Side-chain substitutions in a minibinder against acyl-CoA-binding domain-containing protein 5A

The binder covers a surface of acyl-CoA-binding domain-containing protein 5A, from Pancrustacea, where helices and loops bring aliphatic and aromatic side chains together with several lysines. All structures and outcomes here are computed, so each change in binding is a prediction rather than a measurement.

The target sequence is MKNEYDSNANLRYGAFRRSTMAGSSPQQQFDAAVQLIRGLPKDGPFQPSNDMKLRLYGFFKQATEGPCTQPAPSFWDVVGKAKWAAWKNLGDLPSEQAMTSYVDEIKQTSVGV

The starting binder, of 63 residues, is DEDEEIEEILEEELEILEEELFEIELNESFYNDGEPSEEARELQEEYRRIYNLLIYIRARRSQ

Folding the sequences together gives this model.
């Protein structure tokens, strides 16, 4: 029997697909993409690479908080440094472009494959 | 020399720990918000400890 978690991911994928087809603003597409990602099962068919996880993190932070103004984390905070760099390296990328970049990352993947 | 061998071993251990940290901590962060798990924190502490030892060995070799 399929659990509720898997059903929610399918519903979110449908909403995302509809948002990308016509009439949706970058903000609407971004919101749907974020909901899709948050609902993905850890043990499902979609297994993003570490690079993709970092790119999505950076675009999300840029879209929601703007350019990074936080200092780099400590040397030994390996994951924290990678996340910080993914955000910081976006520089002055406008929020709306960060939204479309986030959406484009997901369009280029086989979320259901 | 012994310090060169030790440095190489520590560098290899840090590479292994880095891979584990991305497998555990980054993955946790991607799917869930919140503080690192106990497992992630233990890996962070071990990485920090080995890193500090590596810095000590490198400083000793440069003297």
């Amino acid at each position: 029997m399929k659990n509720e978690y898997d059903s929610n991911a399918n519903l979110r994928y449908g909403a995302f697909r509809r948002s990308t087809m016509a009439g949706s603003s970058p903000q609407q597409q971004f919101d749907a993409a974020v909901q899709l990602i948050r609902g993905l099962p850890k043990d499902g068919p979609f297994q993003p690479s570490n690079d993709m996880k970092l790119r999505l993190y950076g675009f999300f932070k840029q879209a929601t908080e703007g350019p990074c103004t936080q200092p780099a984390p400590s040397f030994w905070d390996v994951v924290g440094k990678a996340k910080w760099a993914a955000w910081k390296n976006l520089g002055d990328l406008p929020s709306e472009q960060a939204m479309t970049s986030y959406v484009d990352e997901i369009k280029q993947t086989s979320v259901g494959v | 020399d012994e310090d060169e061998e030790i440095e190489e071993i520590l560098e290899e251990e840090l590479e292994i720990l880095e891979e584990e940290l991305f497998e555990i901590e980054l993955n946790e962060s991607f799917y869930n918000d919140g503080e690192p798990s106990e497992e992630a924190r233990e890996l962070q502490e071990e990485y920090r400890r080995i890193y500090n030892l590596l810095i000590y060995i490198r400083a000793r070799r440069s003297q």

The binder's first helix runs from the target's Val78, Val79 and Ala82, past Lys53 and Lys83, to Ile37 and the loop bearing Lys42 and Pro48. Its second helix meets the target's Phe75, Trp76 and Val78. Substitutions are always in the binder, and the residues they touch are the target's. Each design is built on and compared with the baseline, the best design up to that point.

The first design changes Phe30 to Leu. The phenylalanine, in the first helix, lies against Ile37, Pro48, Lys53 and Leu56. The substitution is predicted to reduce affinity for the target. Leucine reaches only Ile37, which suggests that a smaller hydrophobic side chain leaves this site underfilled.

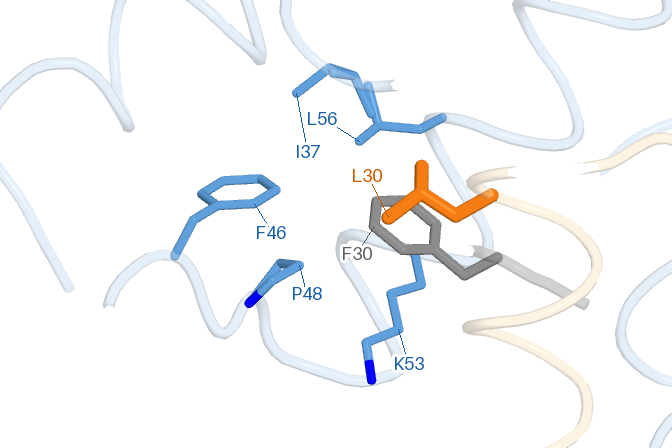
Phe30 to Leu beside Ile37, Phe46, Pro48, Lys53 and Leu56, with the old side chain gray, the new one orange and the target's residues blue. Dashes in these pictures mark polar contacts in a single prediction; the description keeps to bonds found in a majority of the models.

The next design combines Asn32 to Phe, at a loop position that grazes Lys42, with Arg48 to Tyr, where the second helix rests on Trp76. The prediction is a much worse binder. Phe32 sits against Lys42 and Tyr48 keeps Trp76, while the binder's Phe30 gains the target's Phe46 and the binder's Leu26 loses Val79. These contacts do not explain so large a decline, and neither substitution can be singled out.

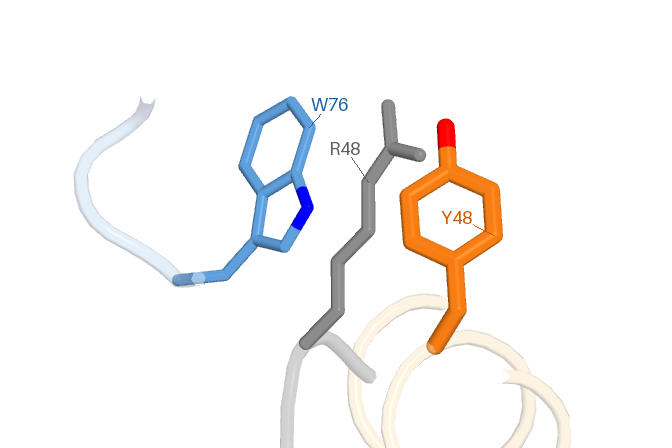
Arg48 to Tyr beside the target's Trp76.

Glu18 to Gln is then paired with Ser29 to Ala, both in the first helix. The glutamate touches Val78, and the serine hydrogen-bonds to Lys83. Predicted binding is greatly weakened relative to the baseline. Gln18 retains Val78, and Ala29 touches Tyr57 and Lys83 but has no hydroxyl to bond with. The binder's Leu26 also loses Val79 and Lys83. The missing hydrogen bond is a plausible cause, although the lost charge at position 18 may contribute.

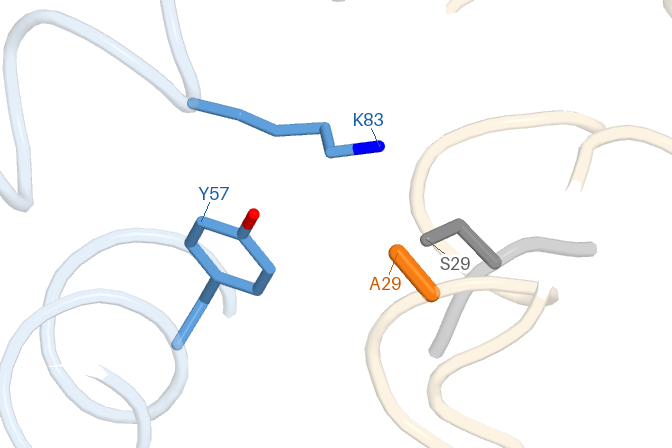
Ser29 to Ala with the target's Tyr57 and Lys83.

Phe22 to Met replaces a first-helix ring that covers Val78, Val79 and Ala82. This variant is predicted to perform better than the baseline. Methionine keeps Val79 and Ala82 and trades Val78 for Asn50, perhaps because a flexible hydrophobic chain fits between these small residues more easily than a rigid ring. Met22 is carried forward.

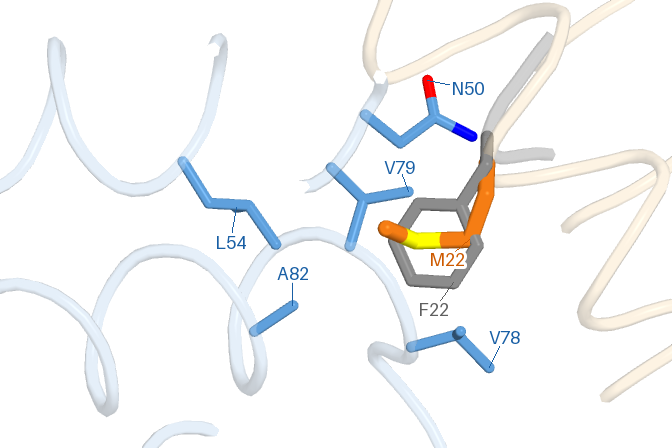
Phe22 to Met among the target's Asn50, Leu54, Val78, Val79 and Ala82.

One turn along, Glu25 to Trp alters a residue that touches Val79 and lies near the like charge of Asp77. Placed in the baseline, it shifts predicted binding very unfavorably. Tryptophan contacts Leu54, Val79 and Lys83, and the binder's Gln44 gains a hydrogen bond to the backbone of Trp76, but the binder's Leu26 loses Val79. The indole may crowd that leucine, outweighing any relief of charge repulsion.

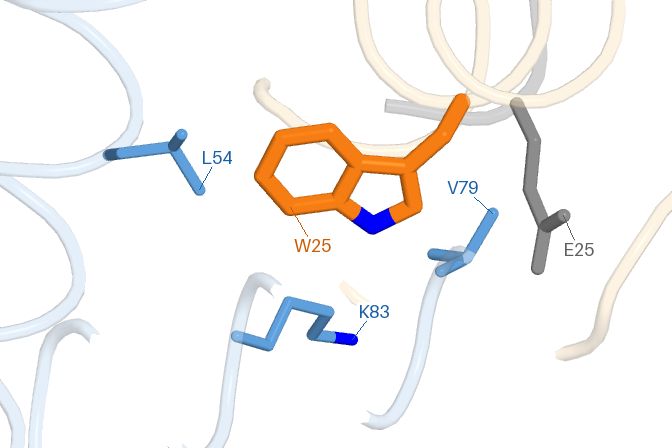
Glu25 to Trp with the target's Leu54, Val79 and Lys83.

In the second helix, Tyr47 to His changes a ring that rests on Trp76 and Val78. It is expected to reduce affinity. Histidine keeps only Val78, and the binder's Tyr51 also loses Trp76, although the binder's Glu23 gains a hydrogen bond to Asn50. The smaller, more polar ring probably covers this hydrophobic patch less well.

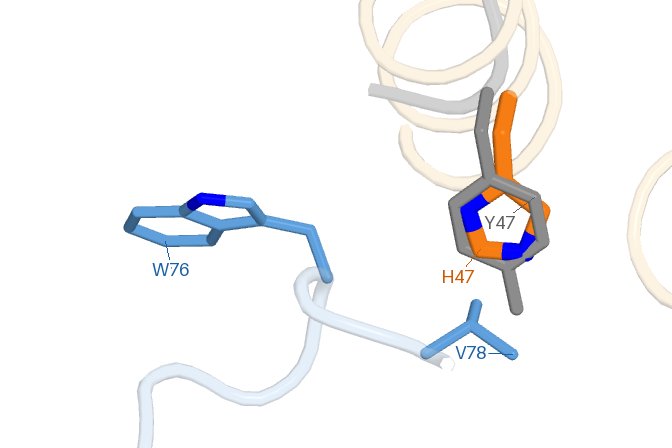
Tyr47 to His beside the target's Trp76 and Val78.

Met22 to Gln and Phe30 to Trp are tried together. The methionine touches Asn50, Val79 and Ala82, and the phenylalanine Ile37, Pro48, Lys53 and Leu56. The computed result is a far worse binder. No reliable binding arrangement emerges, so new contacts cannot be assigned. A polar amide among hydrophobic neighbors, an oversized ring, or both could be responsible.

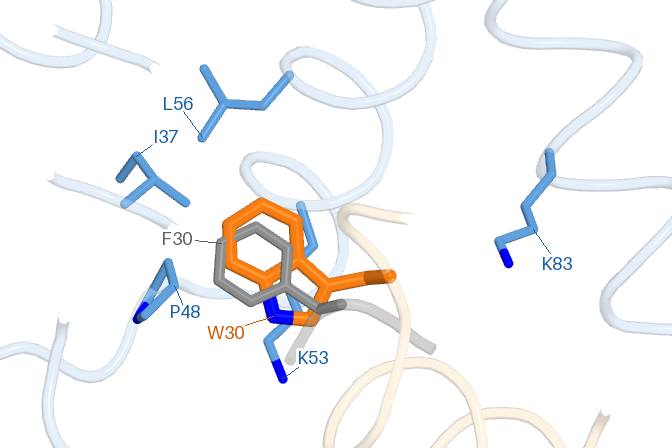
Phe30 to Trp with the target's Ile37, Pro48, Lys53, Leu56 and Lys83.

Another design joins Tyr47 to His with Arg48 to Tyr. Both original residues touch Trp76, and Tyr47 also touches Val78. Binding is predicted to weaken relative to the baseline. His47 meets Trp76 and Val78, and Tyr48 meets Trp76. Since His47 alone gives a similar outcome while losing Trp76, that contact cannot be the whole explanation, and the ring's size or polarity may matter more. Tyr48 seems to add little harm here, which casts some suspicion on Phe32 in the earlier pair.

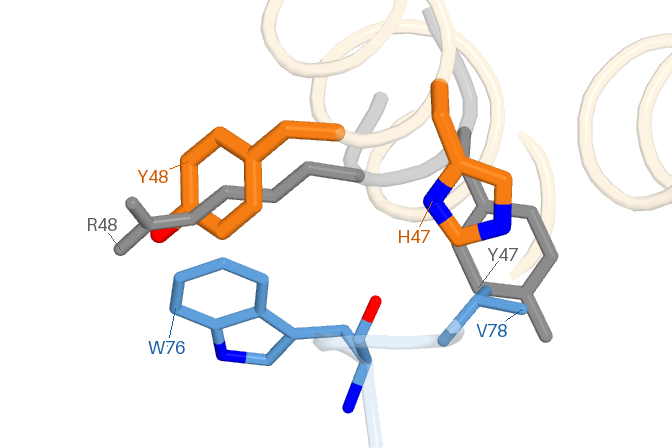
Tyr47 to His and Arg48 to Tyr beside the target's Trp76 and Val78.

Arg48 to Lys exchanges the side chain on Trp76 for another of the same charge. The variant is predicted to perform on par with the baseline. Lysine keeps the contact, and the hydrogen bond from the binder's Glu23 to Asn50 appears again. Either long, basic side chain apparently serves against the indole. The baseline retains arginine.

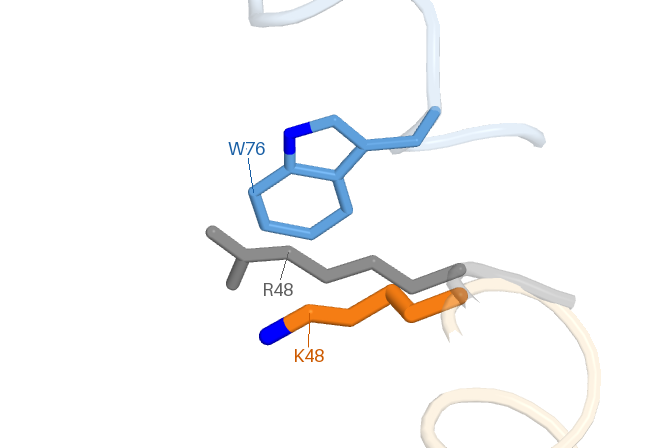
Arg48 to Lys beside the target's Trp76.

Tyr31 to Trp is combined with Ile55 to Arg. The tyrosine, at the end of the first helix, touches Lys42, whereas the isoleucine, in the second, has no lasting contact with the target. Together they shift predicted binding favorably. Trp31 spreads across Leu40, Pro41, Lys42 and Phe46, and Arg55 forms no persistent contact. Elsewhere in the binder, Phe30 gains Phe46 and Glu23 bonds to Asn50. Broader coverage of the target's loop is a plausible reason, but an indirect effect of the arginine cannot be excluded. Both substitutions enter the baseline.

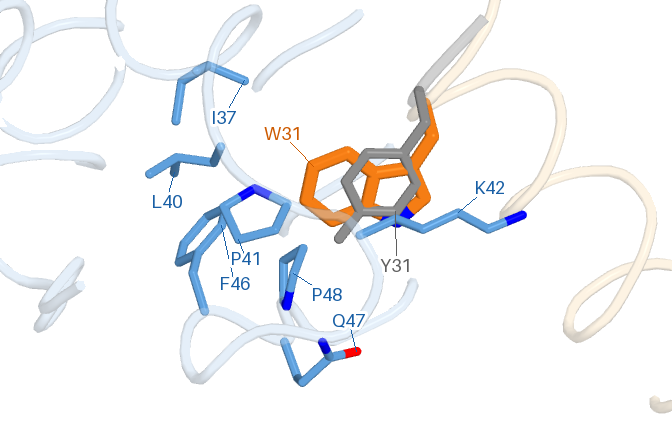
Tyr31 to Trp with the target's Ile37, Leu40, Pro41, Lys42, Phe46, Gln47 and Pro48.

Leu21 to Asp changes a first-helix residue that lies against Val78 in this baseline. It is predicted to reduce affinity sharply. Aspartate only brushes Val79, and the binder's Tyr51 loses Trp76. A short, charged side chain is probably a poor cover for valine, and aspartate also tends to destabilize the middle of a helix.

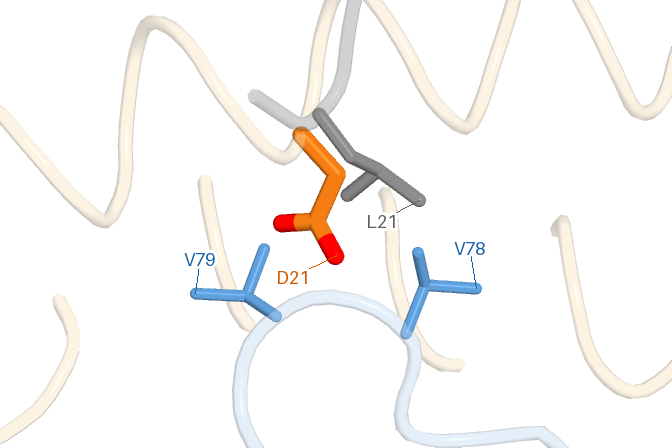
Leu21 to Asp near the target's Val78 and Val79.

Glu18 to Asp accompanies Tyr47 to Trp. Both original residues touch Val78, and the tyrosine also touches Trp76. The prediction is essentially no change in binding. Asp18 keeps Val78, and Trp47 adds Phe75 to the tyrosine's partners, while the binder's Tyr51 loses Trp76. Keeping an acid and a large aromatic ring may be sufficient, though opposing effects could also cancel. Neither substitution is retained.

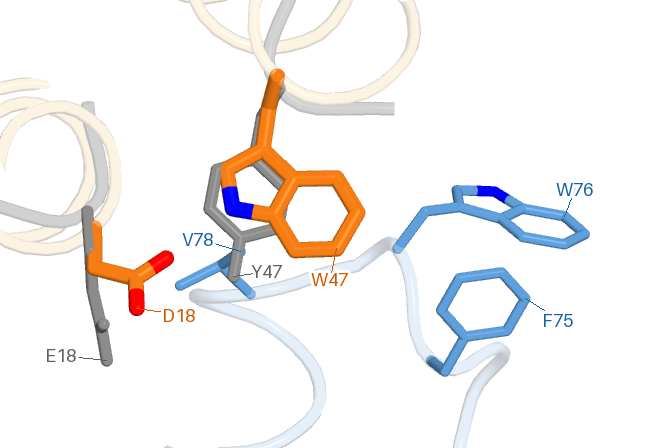
Tyr47 to Trp and Glu18 to Asp with the target's Phe75, Trp76 and Val78.

Phe30 to Ile replaces the ring that now contacts Ile37, Phe46, Pro48, Lys53 and Leu56. Computed binding is much weakened relative to the baseline. Isoleucine touches only Lys53. The binder's Trp31 gains Arg38 and a hydrogen bond to the backbone of Ile37, but its Leu21, Met22 and Glu23 lose Val78, Ala82 and Asn50, respectively. As with leucine, a shorter aliphatic group appears unable to fill the site.

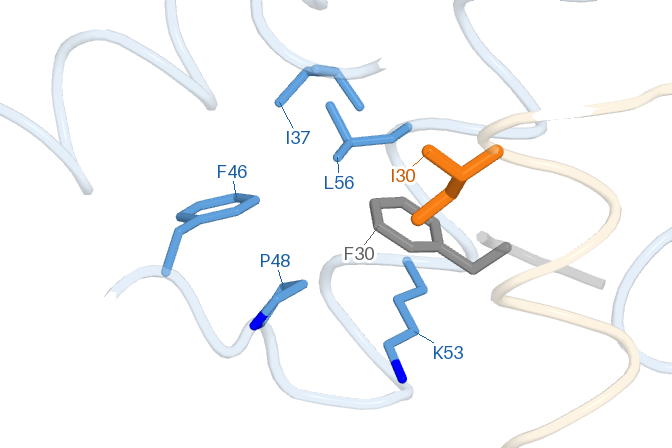
Phe30 to Ile among the target's Ile37, Phe46, Pro48, Lys53 and Leu56.

Leu26 to Phe alters the first-helix residue set among Asn50, Lys53, Leu54, Val79 and Lys83. The variant is predicted to perform far worse than the baseline. Phe26 keeps these partners except Lys83 and makes a backbone hydrogen bond to Lys53, but the binder settles in a different position. Its Phe30 picks up Leu54, Tyr57 and a backbone bond to Lys83, while its Glu23 and Ser29 lose their hydrogen bonds. The ring seems too bulky for the space that leucine occupies.

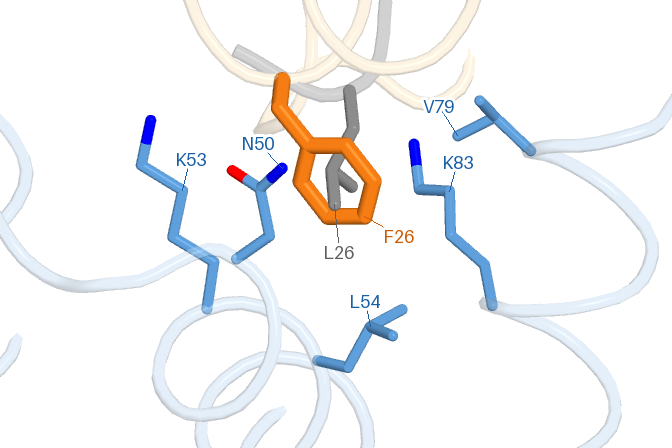
Phe26 in place of Leu26, among the target's Asn50, Lys53, Leu54, Val79 and Lys83.

Phe30 to Glu is paired with Tyr51 to Trp. The phenylalanine sits among Ile37, Phe46, Pro48, Lys53 and Leu56, and the second-helix tyrosine rests on Phe75 and Trp76. The pair shifts predicted binding strongly for the worse. The complex cannot be modelled with confidence. A carboxylate in a largely hydrophobic site would be costly, consistent with the other results at position 30, but the part played by Trp51 is unknown.

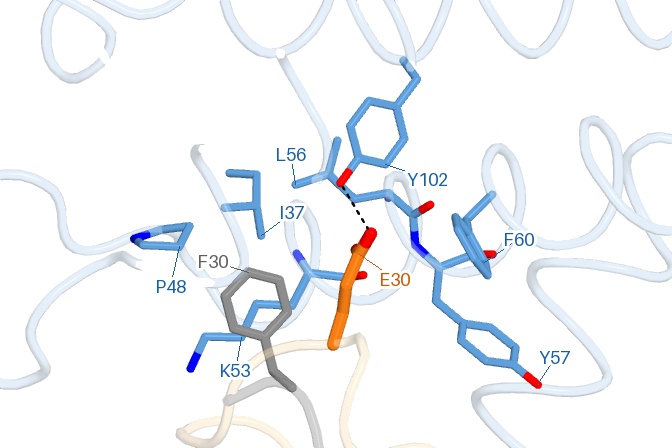
Phe30 to Glu with the target's Ile37, Pro48, Lys53, Leu56, Tyr57, Phe60 and Tyr102.

Leu26 to Trp is combined with Arg48 to Thr. The leucine contacts Asn50, Lys53, Leu54, Val79 and Lys83, and the arginine contacts Trp76. This design is expected to lose much of its affinity. The binder is displaced, with Trp26 now against Ile37, Pro48 and Lys53, Met22 moved onto Lys53 and Leu54, and Thr48 scarcely reaching Trp76. The displacement recalls Phe26 and again suggests excess bulk, although the short threonine may share responsibility.

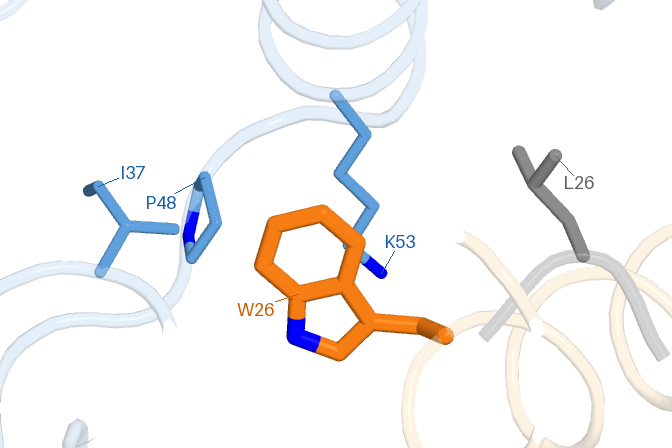
Leu26 to Trp with the target's Ile37, Pro48 and Lys53, the old binder superimposed on the new pose.

The best design overall carries Phe22 to Met, Tyr31 to Trp and Ile55 to Arg. It is predicted to bind better than the starting design, and its interface is modelled with confidence.

Its sequence is DEDEEIEEILEEELEILEEELMEIELNESFWNDGEPSEEARELQEEYRRIYNLLRYIRARRSQ

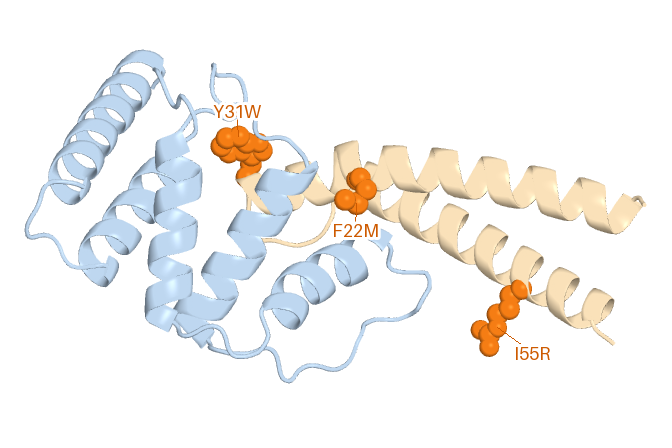
The final complex, with the target pale blue, the binder pale orange and the side chains that differ from the start as orange spheres.

Against this target, the predictions favor a first helix whose hydrophobic side chains are closely matched to their sites. Position 30 calls for phenylalanine among the target's Ile37, Phe46, Pro48, Lys53 and Leu56, and position 26 for leucine by Leu54 and Val79. Leucine at 21 suits the target's Val78, and methionine at 22 suits Val79 and Ala82. Tryptophan at 31, tested only alongside Arg55, covers the target's loop from Leu40 to Phe46. The binder's Glu23, Asn27 and Ser29 supply hydrogen bonds to Asn50, Lys53 and Lys83, respectively, though none is tested alone. In the second helix, the predictions favor a large aromatic ring at 47 and accept arginine or lysine at 48 against the target's Trp76, with the binder's Tyr51 covering Phe75 and Trp76. They argue against smaller aliphatic residues at 30, bulky rings at 25 or 26, aspartate at 21 and histidine at 47.